Substitutions in an antibody Fv against a Bacteroidales Arm DNA-binding domain-containing protein

Target sequence, possibly a single domain of the protein: MSTTVNVVCYKSKVLKNNESPLMIRVCKDWKMKYQSLGISILPKYWDFKANKPTSKCPNKEYTERLIAEKVKVYTDKVIGFKSQEKNLQQLL

Starting Fv: VH: QVQLKQSGPGLVQPSQSLSITCTVSGFSLTKAFIHWVRQSPGKGLEWLGVIDSKGKKRYNTPFTSRLSINKDNSKSQVFFKMNSLQSNDTAIYYCARSGSSIFGPFDYWGQGTLVTVSA VL: DILLTQSPVILSVSPGERVSFSCRASQSIVENLHWYQQRTNGSPRLLIKYVYIPISGIPSRFSGSGSGTDFTLSINSVESEDIADYYCQQNQDGPFTFGAGTKLELK

A model of the two together, with the target as the first chain:
């Protein structure tokens, strides 16, 4: 069974700066598991339907690149050989 | 427009087999996951199994010995077969799609097939 | 298997009233909880995925909240077309499981 990876904003958890953590959600072994990306965002700047920053997100392009880098590190180390260089869209 | 249309028998004798065909349109079976769920008065909604985009299957444990799910991508059809039916298998059987994840949720459902197993 | 307990079994309300449907999981499912509507003689229809993300075309009067083990579906002003059964479903662990449903009816 193939492993799928999604980046999600855990809106129900509110950090000290009113941001919510971004998580990797992994479907493996018939269970969903979560791991923090070590990044947070204000929920108003997260598009929950598309699972990416909104157009109004400050430093949107930098944030998207940072997310992609963190996901690549995770997939290379934990899920298997070389995540495809395709963006988060392809993993979703 | 995404659609799942079901066919197959409505009345089944005890110990016989059930076969249902789910014909899909508006999407490719190579990019989606088709689940089967039944609904009965006794057990409500019950997940039965799934066939993934590559044809791999997973069945709910109580059904592993008598359930077979297959598909034909070129015909856009998914085939559900369950053997050795008993009266408590009387239910409405649904095929349902999950688009981006094998874990669902189930965004489109067939119209359902009522299956009655005579006592 | 993860058990989902829905309460109450039946909700009877007047048009325009606010209603809430409860779903409680036997263990934490984080936000892996989805809501379906089923009208008489119809198939289940996905309303809200992952607790609070509405499906395209779902009226804005529907909303969801909760995390962990306690989840709520709300309709802020009930309309006659909302008469249906409502089910929660978890996808935290396979096998995927559903609650027994809550029937919404009008007085």
């Amino acid at each position: 069974m193939s492993t799928t990876v999604n980046v999600v904003c855990y809106k129900s958890k509110v950090l000290k700066n009113n941001e919510s953590p971004l998580m990797i959600r992994v479907c493996k072994d018939w269970k969903m598991k979560y791991q923090s990306l070590g990044i947070s965002i204000l929920p108003k700047y997260w598009d929950f339907k598309a699972n990416k920053p909104t157009s109004k997100c400050p430093n949107k392009e930098y944030t998207e690149r940072l997310i992609a880098e963190k996901v690549k590190v995770y997939t290379d180390k934990v899920i298997g050989f070389k995540s495809q260089e395709k963006n988060l869209q392809q993993l979703l | 427009q995404v659609q799942l249309k079901q066919s197959g028998p409505g009345l089944v004798q005890p110990s016989q087999s059930l076969s249902i065909t789910c014909t899909v349109s508006g999407f490719s079976l190579t990019k989606a996951f088709i689940h089967w769920v039944r609904q009965s008065p006794g057990k409500g909604l019950e997940w039965l199994g799934v066939i993934d985009s590559k044809g791999k299957k997973r069945y709910n444990t109580p059904f592993t010995s008598r359930l077979s799910i297959n598909k034909d991508n070129s015909k856009s059809q998914v085939f559900f077969k369950m053997n050795s039916l008993q009266s408590n298998d009387t239910a409405i059987y649904y095929c349902a799609r999950s688009g981006s994840s094998i874990f669902g949720p189930f965004d489109y459902w067939g119209q359902g097939t009522l299956v009655t197993v005579s006592a | 298997d993860i058990l989902l307990t829905q309460s109450p079994v039946i909700l009877s309300v007047s048009p325009g009233e606010r209603v809430s449907f409860s779903c409680r999981a036997s263990q934490s499912i984080v936000e892996n909880l989805h809501w379906y509507q089923q009208r008489t003689n119809g198939s289940p229809r996905l309303l809200i995925k992952y607790v609070y993300i509405p499906i395209s075309g779902i009226p804005s009067r529907f909303s969801g909240s909760g995390s962990g083990t306690d989840f709520t579906l709300s309709i802020n002003s009930v309309e006659s077309e909302d008469i249906a059964d409502y089910y929660c479903q978890q996808n935290q662990d396979g096998p995927f499981t559903f609650g027994a449903g809550t029937k919404l009816e009008l007085k």

In the starting complex, VH and VL together surround the target's loop residue Trp30. VL also runs along the adjoining strand at Lys31, Met32 and Tyr34, and reaches Arg25 and the loops bearing Tyr10 and Phe48. All structures and binding effects here come from computation, not from measurement. Numbering is sequential along each chain and follows no antibody scheme. Antibody residues are marked VH or VL, and unmarked residues belong to the target. Each mutant is built on and compared with the baseline, the best design so far.

1. The first mutant has glycine in place of VH Ser100, which has no stable target contact, and methionine in place of VL Pro95, which grazes Trp30. The pair is expected to hurt greatly. The glycine only brushes Thr4, the methionine finds no partner, and VL Gln92 loses its backbone pairing with Met32. Both substitutions add backbone freedom, which may loosen the binding loops.

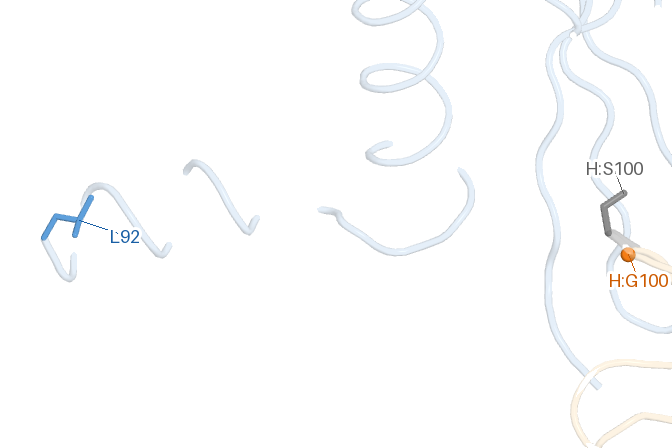
Glycine in place of VH Ser100, with the old side chain gray, the new residue orange and target Leu92 blue. Each close-up shows one of several predicted models, with close polar atoms joined by dashes; the discussion ignores those that don't recur across predictions.

2. Phenylalanine goes in place of VH Arg58, which lies against Trp30, and threonine in place of VL Gln92, which hydrogen-bonds to the Met32 backbone. This is expected to hurt severely. No reliable bound arrangement emerges, so contacts cannot show which substitution is responsible.

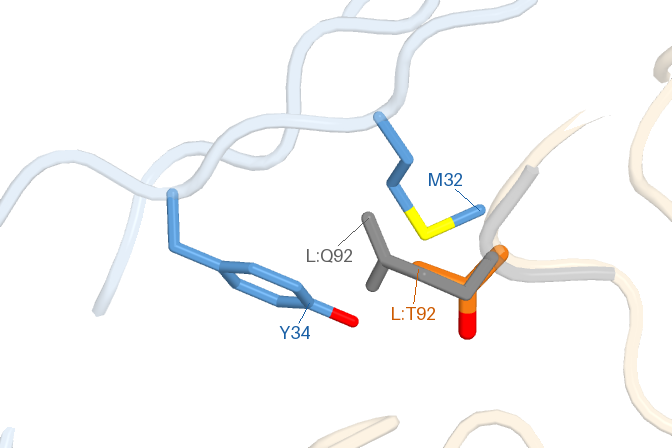
Threonine in place of VL Gln92, with target Met32 and Tyr34.

3. This mutant carries proline in place of VH Phe103, which touches Cys27, Trp30, Lys31 and Met32, and glutamate in place of VL Asp93, which forms a salt bridge with Lys31. Together they are expected to help, and both enter the baseline. Proline keeps Cys27 and Trp30, and glutamate rests against Lys31. VH Phe33 and VH Val50 now meet Trp30 as VH Trp47 leaves it, and VH Ile102 reaches Met32. The smaller, rigid proline may let its neighbours close in.

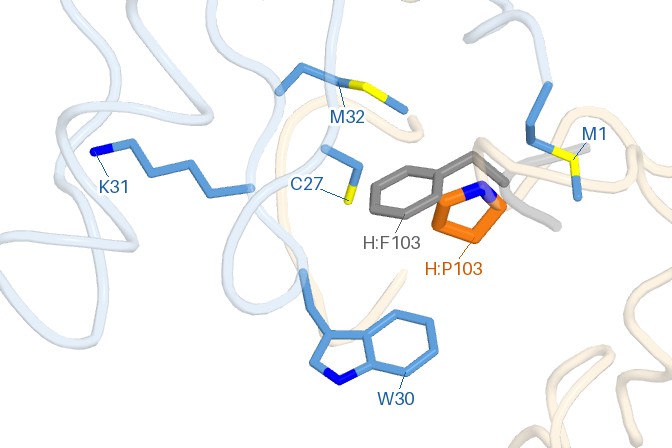
Proline in place of VH Phe103, with target Met1, Cys27, Trp30, Lys31 and Met32.

4. Arginine stands in place of VH Pro103, which contacts Cys27 and Trp30, and leucine in place of VL Gln92, the backbone partner of Met32. The combination is expected to hurt badly. The complex is too uncertain to assign contacts, although a long, charged side chain plausibly fits poorly in the proline's nonpolar niche.

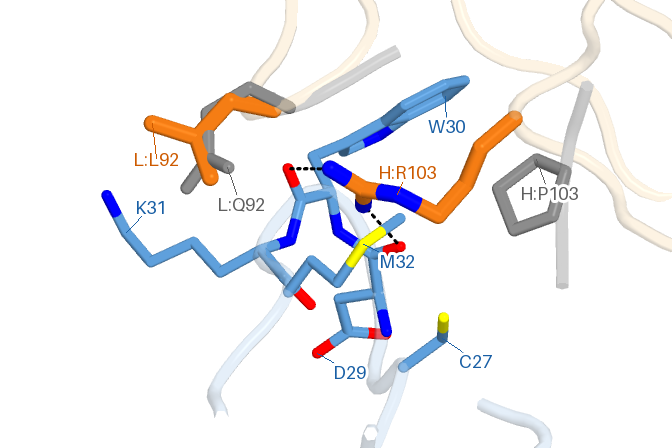
Arginine in place of VH Pro103 and leucine in place of VL Gln92, with target Cys27, Trp30 and Met32.

5. Aspartate goes in place of VL Asn32, which touches Met32 and hydrogen-bonds to Tyr34, and histidine in place of VL Tyr52, which lies against Lys11 and Phe48. These substitutions are expected to help and are carried forward. Aspartate keeps the hydrogen bond and also packs against Tyr34, while histidine retains both partners. Elsewhere, VH gains contacts with Met1 and Ser2, and VL Pro54 slips from Lys49. A carboxylate may be the better acceptor for the tyrosine hydroxyl, though its effect is not isolated.

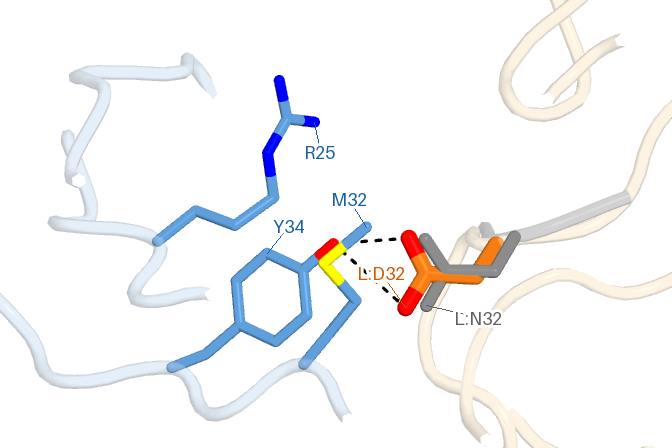
Aspartate in place of VL Asn32, with target Arg25, Met32 and Tyr34.

6. This mutant has glutamate in place of VH Asp52, which grazes Met1 and Trp30, and leucine in place of VL Phe96, which flanks Trp30. Little change is expected, and the baseline stands. Glutamate hydrogen-bonds to the Met1 backbone and leucine still meets Trp30, but VH Lys54 releases Ser2 and VH Phe33 leaves Trp30. Gains and losses appear to cancel.

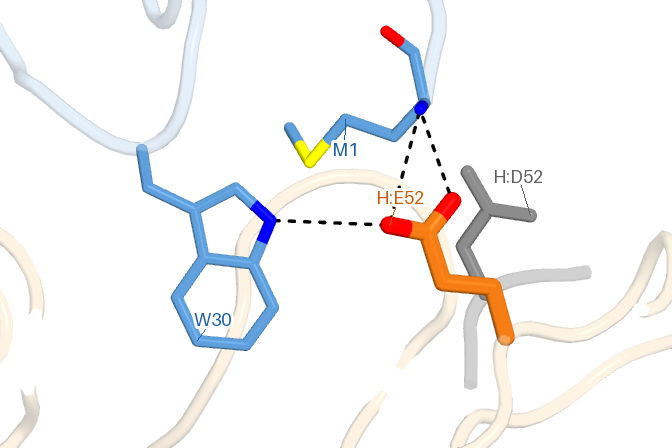
Glutamate in place of VH Asp52, with target Met1 and Trp30.

7. Isoleucine goes in place of VH Ser101, whose backbone hydrogen-bonds to Thr4, and arginine in place of VH Pro103, which touches Met1, Cys27 and Trp30. This pairing is expected to hurt greatly. Isoleucine touches Thr4 without the hydrogen bond. Arginine reaches Asp29 and keeps Trp30 but gives up Met1 and Cys27. Its presence in mutant 4 as well suggests that it suits this position poorly, although it never appears alone.

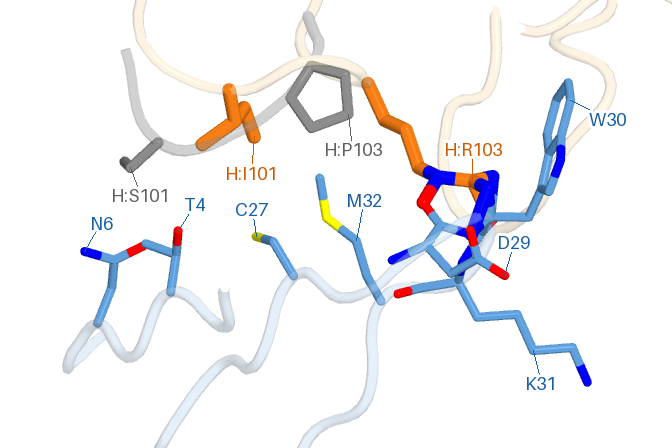
Arginine in place of VH Pro103 and isoleucine in place of VH Ser101, with target Thr4, Cys27, Asp29 and Trp30.

8. Glutamate stands in place of VL Tyr50, which rests on Arg25, and tyrosine in place of VL Glu93, by now salt-bridged to Lys31. The expected effect is neutral, and neither is kept. The new glutamate pairs with Arg25, while tyrosine merely touches Lys31, so one salt bridge may simply offset the loss of another.

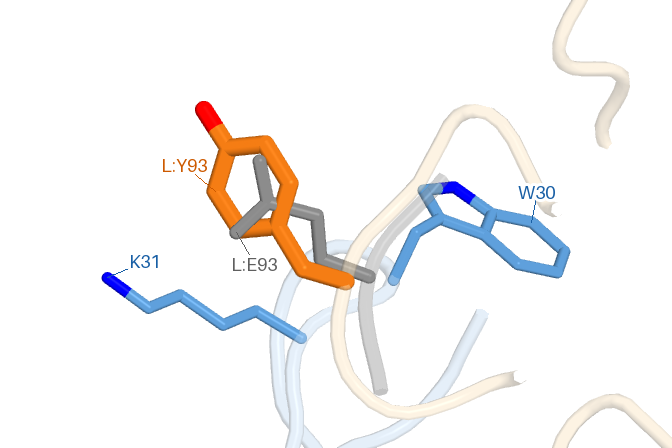
Tyrosine in place of VL Glu93, with target Trp30 and Lys31.

9. Histidine goes in place of VL Gln92 and alanine in place of VL Gly94, whose backbones pair with those of Met32 and Trp30, respectively. The change is expected to help, and this mutant becomes the baseline. Both backbone pairings persist. Histidine lacks glutamine's additional hydrogen bond to Met32 but lies against Tyr34 as well as Met32. The ring may cover this strand better, and alanine may stiffen the loop.

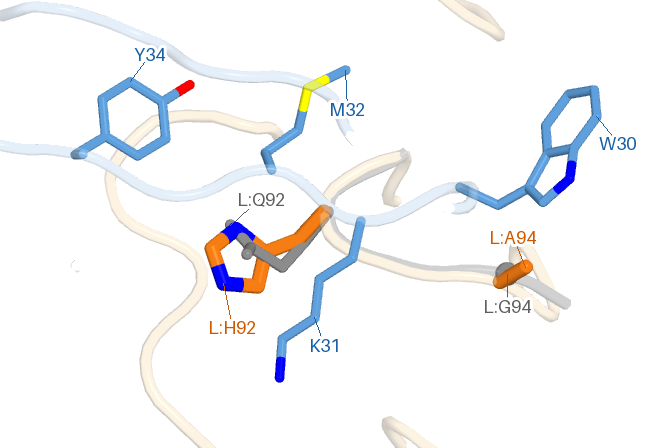
Histidine in place of VL Gln92 and alanine in place of VL Gly94, with target Trp30, Lys31, Met32 and Tyr34.

10. This mutant carries aspartate in place of VH Ile102, which touches Met32, and histidine in place of VL Val30, which contacts Tyr10 and Tyr34. It is expected neither to help nor to hurt, leaving the baseline unchanged. Aspartate forms a salt bridge with Arg25, and histidine adds a hydrogen bond to Tyr10. Lost VH contacts with Met32 and Thr4 may cancel these polar gains.

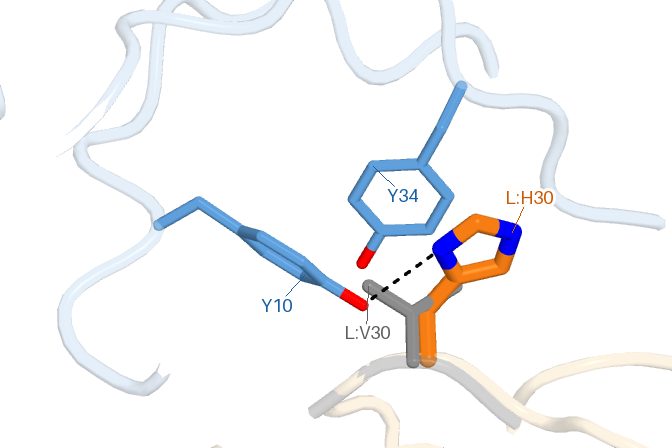
Histidine in place of VL Val30, with target Tyr10 and Tyr34.

11. Leucine in place of VH Phe33 and lysine in place of VH Arg58 alter side chains that border Trp30. Predicted binding hardly moves, and neither is adopted. Lysine keeps the contact, probably through a hydrocarbon stem like arginine's. Leucine only skims the ring, but new VH contacts with Met1, Cys27 and Met32 may compensate.

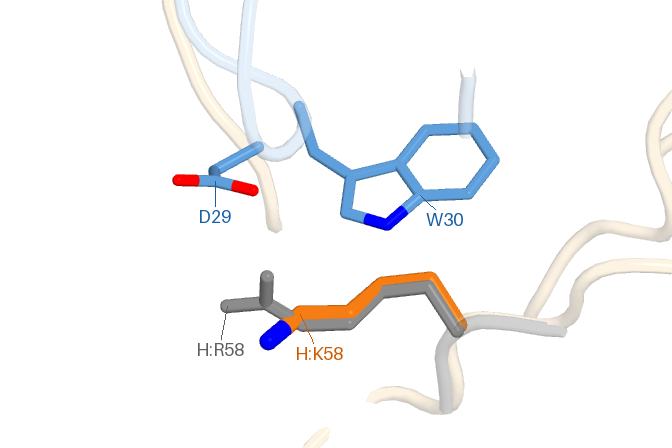
Lysine in place of VH Arg58, with target Asp29 and Trp30.

12. Isoleucine goes in place of VH Arg58, beside Trp30, and alanine in place of VL Pro54, which grazes Lys49. No appreciable effect is expected, so the baseline holds. Both contacts persist, suggesting that Trp30 needs no positive charge from this VH position.

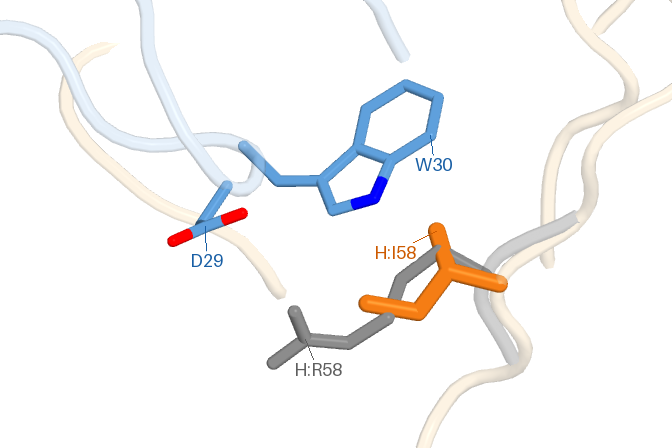
Isoleucine in place of VH Arg58, with target Asp29 and Trp30.

13. Aspartate stands in place of VH Ser101, the partner of Thr4, and valine in place of VH Ile102, which touches Met32. The pair is expected to make little difference and is not retained. Aspartate keeps the backbone bond to Thr4 and trades packing there for a hydrogen bond to Asn6. Valine meets Cys27 and Met32, apparently filling the same nonpolar role.

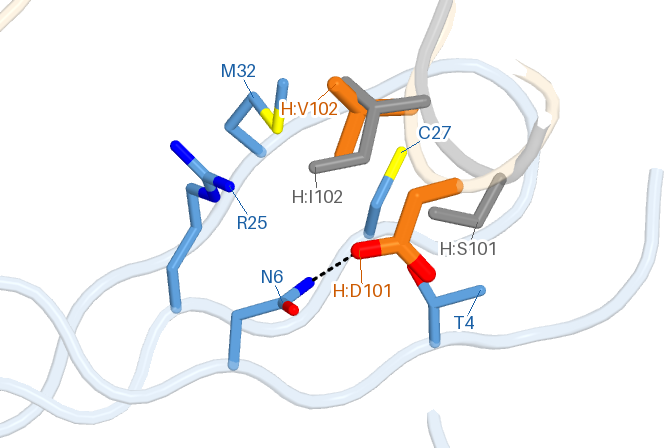
Valine in place of VH Ile102 and aspartate in place of VH Ser101, with target Thr4, Asn6, Cys27 and Met32.

14. This mutant has alanine in place of VH Ser101, which contacts Thr4, and proline in place of VL Tyr50, now only brushing Arg25. These substitutions are expected to hurt. Alanine keeps only the backbone bond to Thr4, proline makes no lasting contact, and VL Ile53 leaves Lys49. Proline may distort its loop, though alanine could share the cost.

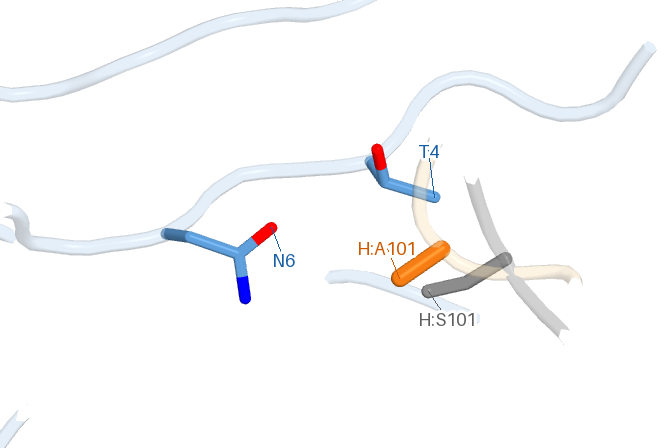
Alanine in place of VH Ser101, with target Thr4 and Asn6.

15. Isoleucine goes in place of VH Val50, which touches Trp30, and threonine in place of VH Lys54, which hydrogen-bonds to Ser2. Expected binding is about level, and the baseline remains. Threonine loses Ser2. Isoleucine stays against Trp30, which gains VH Asp52 but loses VH Phe33 and VL Phe96, suggesting rearranged packing without net benefit.

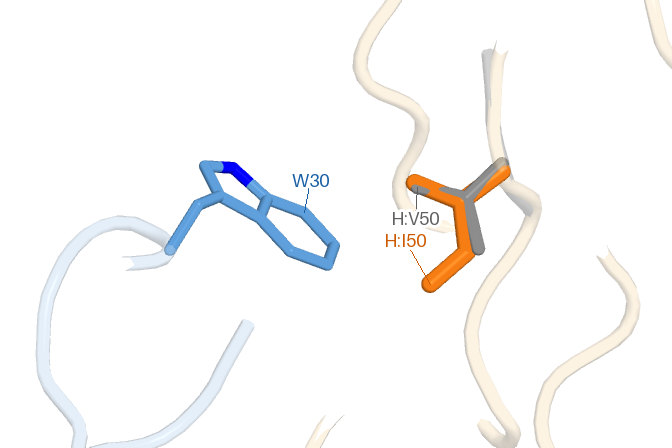
Isoleucine in place of VH Val50, with target Trp30.

16. Histidine stands in place of VH Phe33, beside Trp30, and aspartate in place of VH Ile102, beside Met32. The effect is expected to be negligible, and neither is kept. Histidine maintains the ring contact, aspartate scarcely reaches Arg25, and VH Ser101 loses Thr4. New VH contacts with Met1, Asp29 and Trp30 may make up the difference.

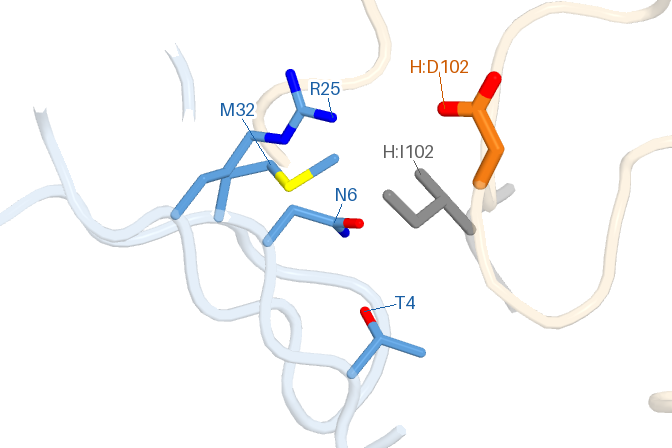
Aspartate in place of VH Ile102, with target Thr4, Asn6, Arg25 and Met32.

The best design is mutant 9, which combines VH Pro103 with VL Asp32, VL His52, VL His92, VL Glu93 and VL Ala94. Relative to the starting Fv, these substitutions together are expected to help greatly, and the interface is modelled with confidence.

Final Fv: VH: QVQLKQSGPGLVQPSQSLSITCTVSGFSLTKAFIHWVRQSPGKGLEWLGVIDSKGKKRYNTPFTSRLSINKDNSKSQVFFKMNSLQSNDTAIYYCARSGSSIPGPFDYWGQGTLVTVSA VL: DILLTQSPVILSVSPGERVSFSCRASQSIVEDLHWYQQRTNGSPRLLIKYVHIPISGIPSRFSGSGSGTDFTLSINSVESEDIADYYCQQNHEAPFTFGAGTKLELK

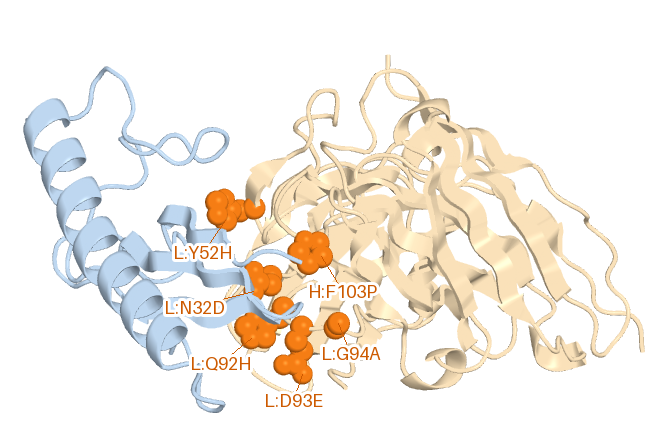
The final complex, with the target pale blue, the Fv pale orange and side chains that differ from the start as orange spheres.

The predictions favor a binder that encloses Trp30 and pairs with the adjoining backbone. The enclosure comes from compact VH Pro103 and from rings or hydrocarbon surfaces at VH 33, 50 and 58 and VL 96, where several alternatives are tolerated. Along the strand, the favored set is histidine at VL 92 against Met32 and Tyr34, glutamate at VL 93 beside Lys31, a small residue at VL 94, and a hydrogen-bond acceptor at VL 32 for Tyr34. VL Glu31 bonds to Ser12, and a ring at VL 52 covers Lys11 and Phe48.

Because substitutions come in pairs, these individual preferences are inferences. The predictions weigh most consistently against arginine at VH 103. They also disfavor the mutants with threonine or leucine at VL 92, phenylalanine at VH 58, proline at VL 50, or glycine at VH 100 with loss of VL Pro95. New salt bridges and hydrogen bonds bring little expected gain when existing contacts are lost in exchange.